The target is the surface-adhesin protein E-like domain-containing protein from a Betaproteobacteria bacterium, and the binder is a nanobody; both chains are numbered sequentially.

Target sequence: MRLTALGLTWVLLAGASPLTWAADWAAVGLFDQGTFYIDRDSIAREGEARKVWTMLDYRQPQHNSHGKTYRSTRSLQHIQCKTQQVKTLSLSFYSGARGSGDVLSSEGVIQDWQPIPPDSVVAKMARTVCGA

Starting nanobody, the first template: QVQLQESGGGLVQAGGSLRLSCAASGRTFGIFTMAWFRQTPGKEREFVAAINWLFDMELYADSVKGRLTISRGNAKNTVSLQMNVLKPDDTAVYYCAASTSLSSRGDYYWGQGTQVTVSS

Structure prediction before any mutation:
Amino acid sequence: MRLTALGLTWVLLAGASPLTWAADWAAVGLFDQGTFYIDRDSIAREGEARKVWTMLDYRQPQHNSHGKTYRSTRSLQHIQCKTQQVKTLSLSFYSGARGSGDVLSSEGVIQDWQPIPPDSVVAKMARTVCGA
Amino acid sequence: QVQLQESGGGLVQAGGSLRLSCAASGRTFGIFTMAWFRQTPGKEREFVAAINWLFDMELYADSVKGRLTISRGNAKNTVSLQMNVLKPDDTAVYYCAASTSLSSRGDYYWGQGTQVTVSS
């Protein structure tokens, strides 16, 4: 009987690497209250569409109608590249800047497709994401 | 050709509450932002609050933080303004507004307004 003991050692070494590359948050531009980022490492192709994680990083603490005080949000954006439409699939609110601190809430979102506003940070995001 | 219909205005005593609603109809495709403004006689329209559909981003004027709350309505393309601990200074015509811009400083379509009167 031939033993394949070498495969076990490889499995342990492969499984011991929980540290992947940190997200590649690239600033896309300013919005009224802060800076809009995309995670370039999160861009996923789904046929003609794309998904990408985005982040709003606020200059000042924000307060929402649910009683949370937050400094940043992350959202999963769905982009239909041919029709140039966008919607949000998920939103997460963070107590710290740049997606740091506690996750105050994280929920899936149901939205209709909307056209990408021209000359916006979302339009800049779409050019980057649809080119990938 | 976006039409905005406000409702819920009226007379209320100081310290009381009121809930305004607004529904957008017509060509609503591409509307990202809905907002409330208010105007007292002899003054310019004043920003109150805005909400962005894409990011669920809420923005408030400093004068209303903690008392007035904007939220999505139950139906598509609707927004509400919950008004608590009302003061006589909150007396104004409240206008619903909608925009295709992600910015609260974009061009707006305007409703006809609803009167809110806060008596002492």

Every structure and every outcome below was computed; nothing here was measured in an assay, so real binding remains unknown.

## Variant 1: F29W, W53L, S104I

Made together in the starting design, these substitutions were expected to enhance affinity, and the variant became the new template. In CDR1, F29 had lain against the target's Q114 and P115; W29 kept both and added Q85 and W113. In CDR2, L53 preserved the backbone hydrogen bond that W53 had made to the target's Q111, and neighboring L54 gained one to the same residue. In CDR3, S104 had been only marginally near the target's D32, whereas I104 formed a backbone hydrogen bond to it. Tryptophan's larger aromatic surface probably suits the patch around W113 and P115, but the three changes were not separated.

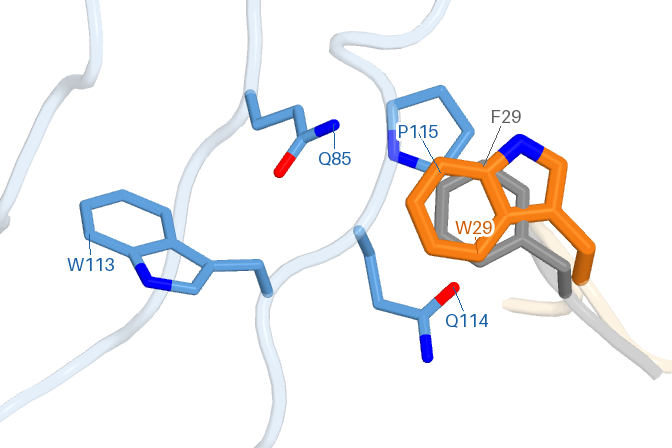
Close-up of F29W, with the old side chain in gray, the new one in orange and the target's Q85, W113, Q114 and P115 in blue. Dashes in these pictures mark polar contacts in a single prediction; a bond that most other predictions lack is treated as absent in the text.

## Variant 2: W29E, G30L, F32V

This CDR1 triple brought a large predicted loss of affinity, so the template stayed as it was. W29 had covered Q85, W113, Q114 and P115, G30 had made a backbone hydrogen bond to Q114, and F32 had touched Q114, P115 and P117. In the variant the nanobody sat elsewhere on the target: E29 met L30, L30 of the binder met the target's A27, G29 and L30, and V32 met Y37. Putting a charged glutamate in place of an aromatic side chain plausibly weakened the original site, though the other two changes may have contributed.

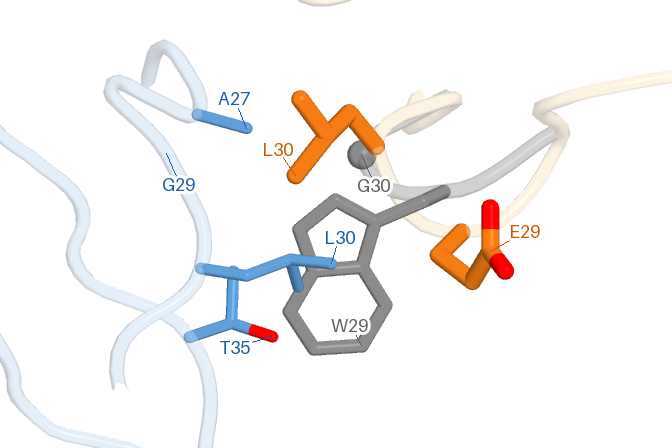
Close-up of W29E and G30L, with the old binder laid onto the new pose and the target's A27, G29, L30 and T35 drawn.

## Variant 3: I31Q, F55H, T100F

Affinity was expected to fall sharply with this combination, and it was not carried forward. F55, in CDR2, had rested in a greasy pocket formed by the target's F36, L56 and V122. I31 in CDR1 and T100 in CDR3 had only grazed Q114 and P117. The model gave no trustworthy placement for the variant, so its new contacts cannot be read. Histidine is more polar than phenylalanine and may fit that pocket poorly, but the blame cannot be assigned to one substitution.

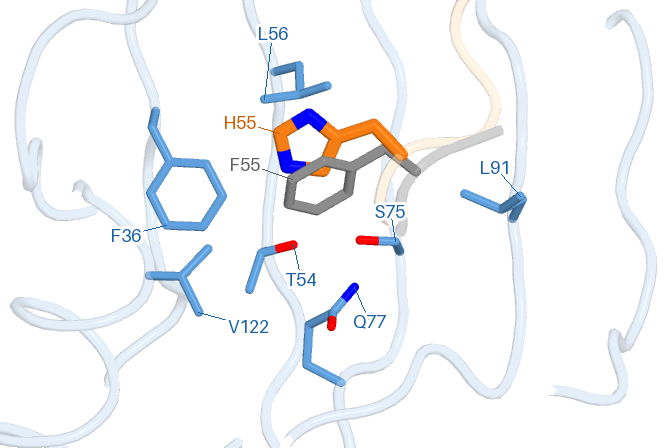
Close-up of F55H, with the variant laid onto the earlier design's pose and the target's F36, T54, L56, S75, Q77, L91 and V122 drawn.

## Variant 4: L102F

This single CDR3 substitution gave a predicted gain in affinity and was kept in the template. L102 had touched the target's P117 and V122; F102 held both and reached S120 and V121 as well. Elsewhere, F55 picked up S75 and Q77, M57 picked up L56, and F32 let go of P115. Because L102F was the only change, the gain belongs to it, and the likely reason is the broader hydrophobic surface of phenylalanine.

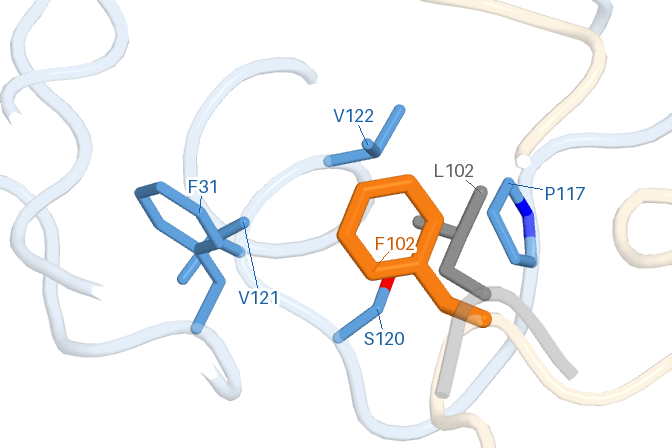
Close-up of L102F, with the target's F31, P117, S120, V121 and V122 drawn.

## Variant 5: F55A, L59Q, I104V

A large predicted loss followed from this set, leaving the template unchanged. F55 had been in contact with F36, L56, S75, Q77 and V122 of the target, L59 had sat loosely by Q33, and I104 had held D32 through its backbone. No reliable pose emerged to show what replaced them. Alanine is far too small to fill the space of a phenylalanine, which may account for some of the damage; the shares of L59Q and I104V are unknown.

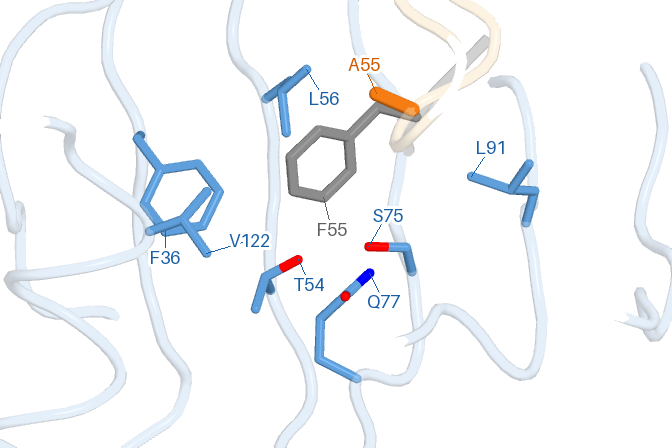
Close-up of F55A, with the variant laid onto the earlier design's pose and the target's F36, T54, L56, S75, Q77, L91 and V122 drawn.

## Variant 6: G30S, F32W, E58L

Together these were expected to reduce affinity greatly, and the template was retained. E58, in CDR2, had contacted N64 and S65 and hydrogen-bonded to both the side chain and the backbone of S65; L58 only skimmed Q62, H63 and Y70. S30 lost the backbone hydrogen bond to Q114. W32 traded Q114 for V122 while keeping P117, and W29 came away from Q85, W113 and Q114. Leucine cannot replace glutamate's hydrogen bonds, a probable but not isolated part of the loss.

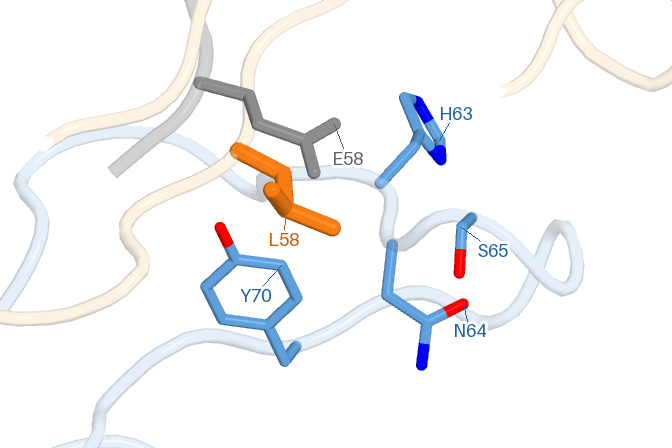
Close-up of E58L, with the target's H63, N64, S65 and Y70 drawn.

## Variant 7: F32M, L54Q, S103Q

Here too the prediction was a steep drop in affinity, and none of the changes was adopted. L54 in CDR2 had lain against V86, K87 and V122 of the target, with backbone hydrogen bonds to T88 and Q111. F32 had met Q114 and P117, and S103 in CDR3 had hydrogen-bonded to D32. The variant's pose was too uncertain to interpret. Glutamine's polar side chain is probably a poor match for the two valines beside position 54, but the test does not single it out.

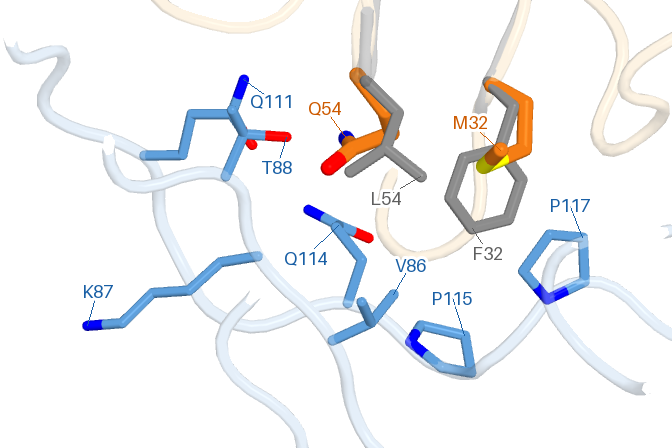
Close-up of L54Q and F32M, with the variant laid onto the earlier design's pose and the target's V86, K87, T88, Q111, Q114, P115 and P117 drawn.

## Variant 8: D107S

This lone CDR3 substitution was expected to leave affinity about the same, so the template was not updated. Neither D107 nor S107 made a lasting contact with the target. The only shift was F32 regaining P115. A position this detached from the target would be expected to tolerate the exchange of a charged residue for a small polar one.

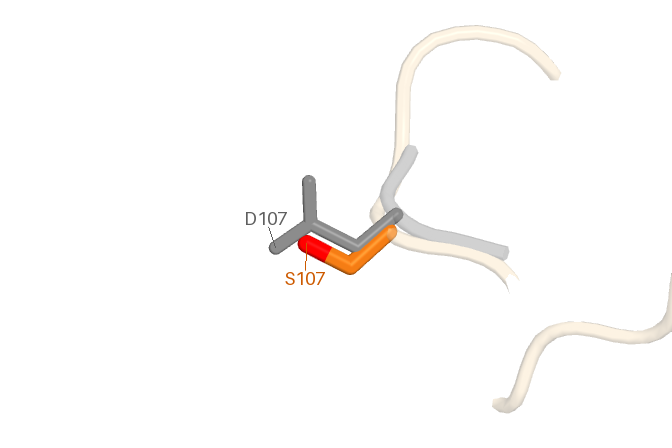
Close-up of D107S, where no target residue is close enough to be drawn.

## Variant 9: F32D, L59I, F102W

Affinity was predicted to drop heavily, and the template carried on without these changes. F32 had touched Q114 and P117, L59 had been loosely placed by Q33, and F102 had covered P117, S120, V121 and V122. No dependable pose was available for the variant. Aspartate at 32 introduces charge beside a proline, a plausible problem, while F102W shows only that tryptophan did not rescue this combination.

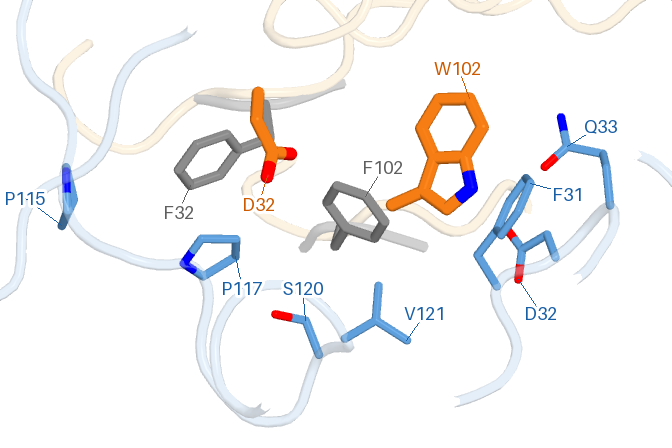
Close-up of F102W and F32D, with the variant laid onto the earlier design's pose and the target's F31, D32, Q33, P115, P117, S120 and V121 drawn.

## Variant 10: L53P, L59I, S103F

The outcome was a large predicted loss, and the template remained in place. L53 had hydrogen-bonded to Q111 through its backbone, S103 had hydrogen-bonded to D32, and L59 had hovered near Q33. Again the model offered no pose worth reading. Phenylalanine has no side-chain group to replace serine's hydrogen bond to the charged D32, and proline restricts the backbone at 53; either could have hurt.

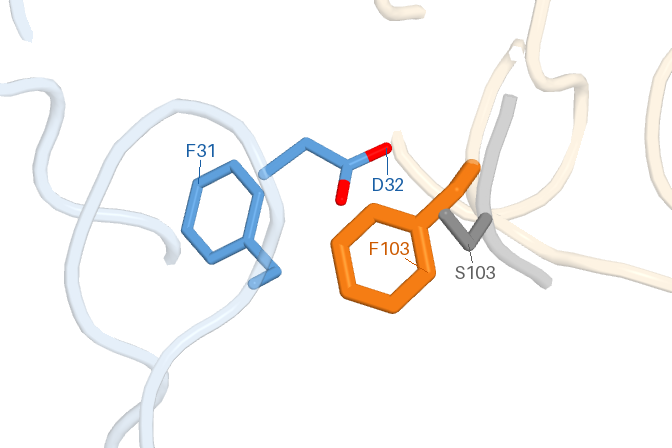
Close-up of S103F, with the variant laid onto the earlier design's pose and the target's F31 and D32 drawn.

## Variant 11: T28H, W29T, M57L

These substitutions were expected to reduce affinity by a wide margin and went no further. W29 had spanned Q85, W113, Q114 and P115, M57 in CDR2 had touched F31, L56 and Y58, and T28 had merely brushed Q114. What the new residues did is unclear, since the pose was not credible. Threonine lacks the aromatic surface of W29, which is a likely contributor.

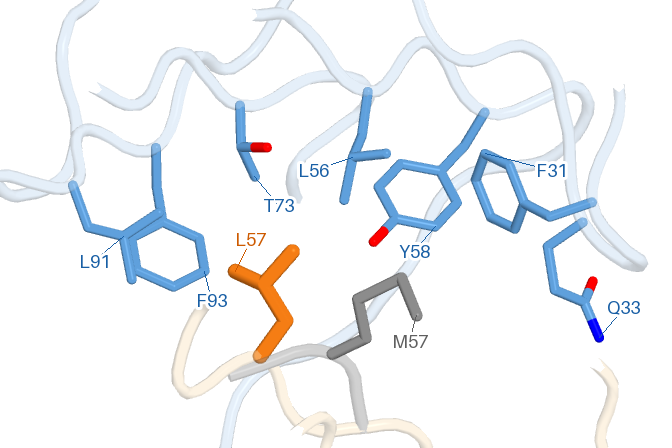
Close-up of M57L, with the target's F31, Q33, L56, Y58, T73, L91 and F93 drawn.

## Variant 12: W29F, F102L, I104S

Reversing three earlier changes at once produced a large predicted loss, and the template was left alone. F29 kept Q85, Q114 and P115 but not W113. L102 kept P117 and V122 but not S120 or V121. S104 had no lasting contact in place of I104's backbone bond to D32, and S103 lost its own bond to D32. L54's bond to Q111 and F55's contact with S75 also went, while F32 gained P115 and K76 gained D112. The smaller hydrophobic surfaces at 29 and 102 fit the drop.

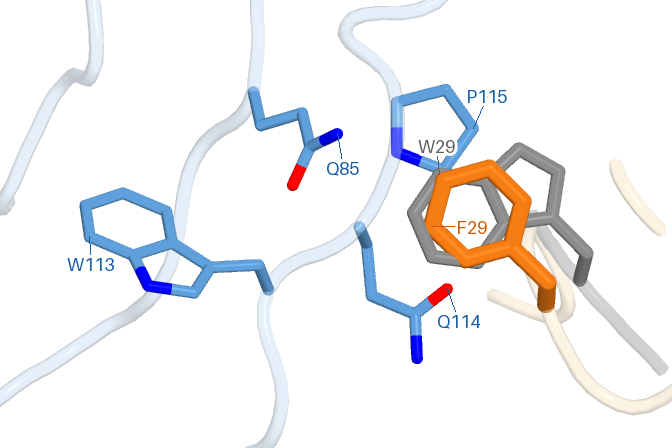
Close-up of W29F, with the target's Q85, W113, Q114 and P115 drawn.

## Variant 13: G30L, L59V, S103Y

Affinity was again expected to decline severely, so the template did not change. G30 had made its backbone hydrogen bond to Q114, S103 had bonded to D32, and L59 had been near Q33 without much contact. The predicted pose was too doubtful to show replacements. Tyrosine does carry a hydroxyl, but it is much larger than serine, and that size may not be accommodated beside D32.

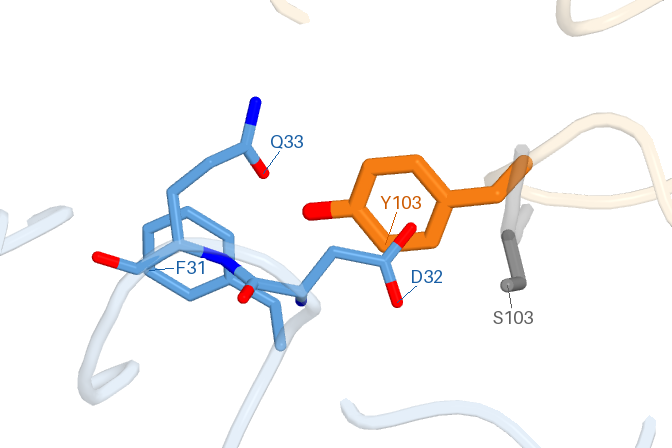
Close-up of S103Y, with the variant laid onto the earlier design's pose and the target's F31, D32 and Q33 drawn.

## Variant 14: G30E, F55W, D56G

This trio carried a large predicted loss and was set aside. G30 had bonded to Q114 through its backbone, F55 had filled the pocket of F36, L56, S75, Q77 and V122, and D56 had lain against L91. With no firm pose, the new contacts are unknown. Tryptophan is aromatic like phenylalanine but bulkier, so size may matter at 55, though the other substitutions cloud the test.

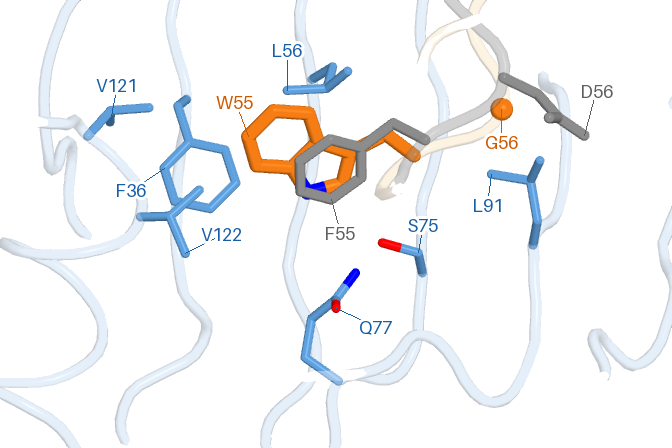
Close-up of F55W and D56G, with the target's F36, L56, S75, Q77, L91, V121 and V122 drawn.

## Variant 15: G30K, F32L, R105L

A marked predicted loss resulted, and the template was kept. R105 in CDR3 had formed a salt bridge with the target's D32, which uncharged leucine cannot do. G30 had held Q114 through its backbone, and F32 had touched Q114 and P117. The model could not place the variant convincingly, so the missing salt bridge is only one possible cause.

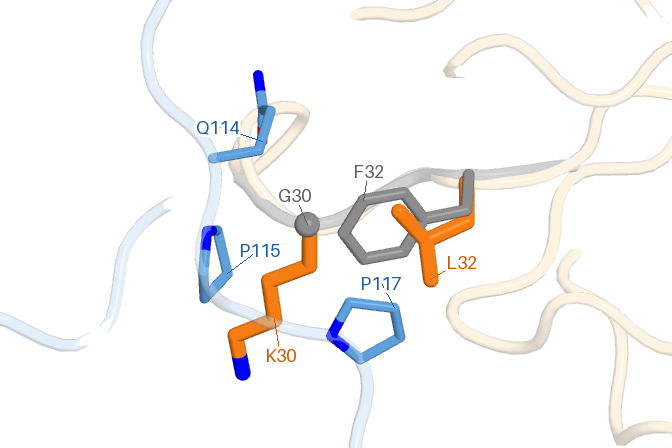
Close-up of G30K and F32L, with the variant laid onto the earlier design's pose and the target's Q114, P115 and P117 drawn.

## Variant 16: G30M

On its own, this CDR1 substitution was expected to reduce affinity greatly, and the template stood. M30 had no steady contact, so G30's backbone hydrogen bond to Q114 was gone. W29 also lost Q85, W113 and Q114, while F102 gained F31. Glycine has no side chain, and adding a bulky one probably disturbed this tight stretch of CDR1.

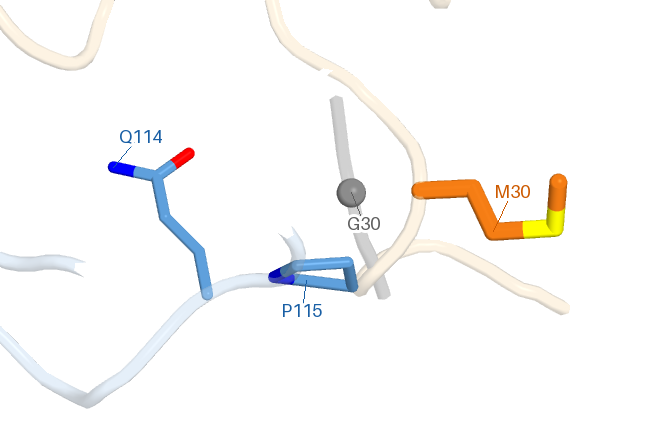
Close-up of G30M, with the target's Q114 and P115 drawn.

## Variant 17: F32S, M57A, D107S

This combination gave a predicted gain in affinity and replaced the template. S32 barely reached Q114 and P117, A57 was only loosely near L56 and Y58, and S107 remained clear of the target. L54 gained Q114, and E58 gained a backbone hydrogen bond to Q33. Against that, the backbone bonds from G30 to Q114 and from L54 to Q111 disappeared, as did K76's salt bridge with D112, and D56 came close to the like-charged E107. The contacts do not readily explain the gain.

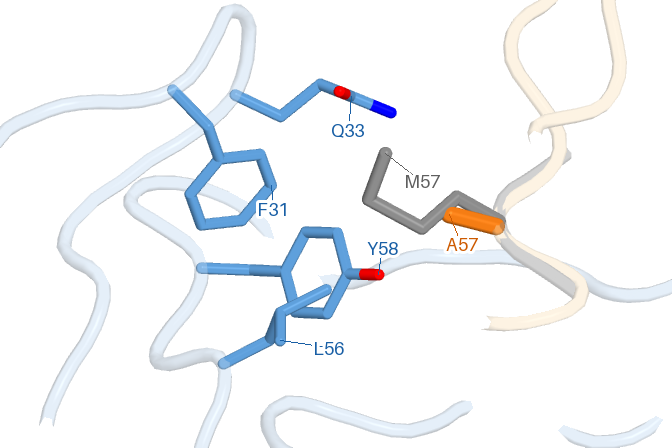
Close-up of M57A, with the target's F31, Q33, L56 and Y58 drawn.

## The best design

The last variant was the overall best, with a large predicted gain in affinity over the starting nanobody and a confidently modelled interface.

Final nanobody: QVQLQESGGGLVQAGGSLRLSCAASGRTWGISTMAWFRQTPGKEREFVAAINLLFDAELYADSVKGRLTISRGNAKNTVSLQMNVLKPDDTAVYYCAASTSFSIRGSYYWGQGTQVTVSS

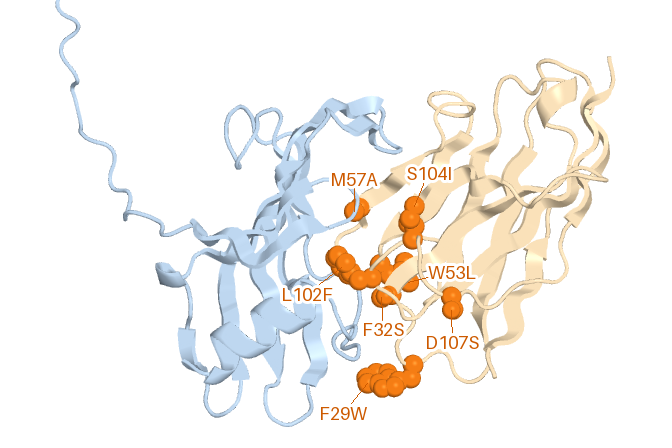
The whole final complex, with the target in pale blue, the binder in pale orange and the side chains that differ from the start as orange spheres.

## What this target wants from a binder

The predictions favored large hydrophobic side chains at a few positions. The clearest is 102, where phenylalanine alone improved on leucine against P117, S120, V121 and V122. Tryptophan at 29 suited Q85, W113, Q114 and P115, and phenylalanine at 55 suited F36, L56 and V122; every replacement tried at either position after it joined the template came with a loss, but always alongside other changes. Leucine at 54 appears to want to stay hydrophobic, on similarly mixed evidence.

Polar groups matter at the edges. Glutamate at 58 served S65, and a small serine at 103 served D32; their replacements also failed only in combinations. Isoleucine at 104 contributed through its backbone.

Glycine at 30 is best left alone: methionine by itself was costly, and no other side chain tried there appeared in a winning variant. That said, its bond to Q114 was absent from the final design, so the bond itself may not be essential. Positions 32 and 57 accepted small residues in the final combination, without showing which one helped, and 107 looked free to vary. What to avoid, then, is bulk at 30, polar or undersized replacements in the hydrophobic contacts, and the loss of the polar partners for S65 and D32. The closeness of D56 to the target's E107 remains an open question.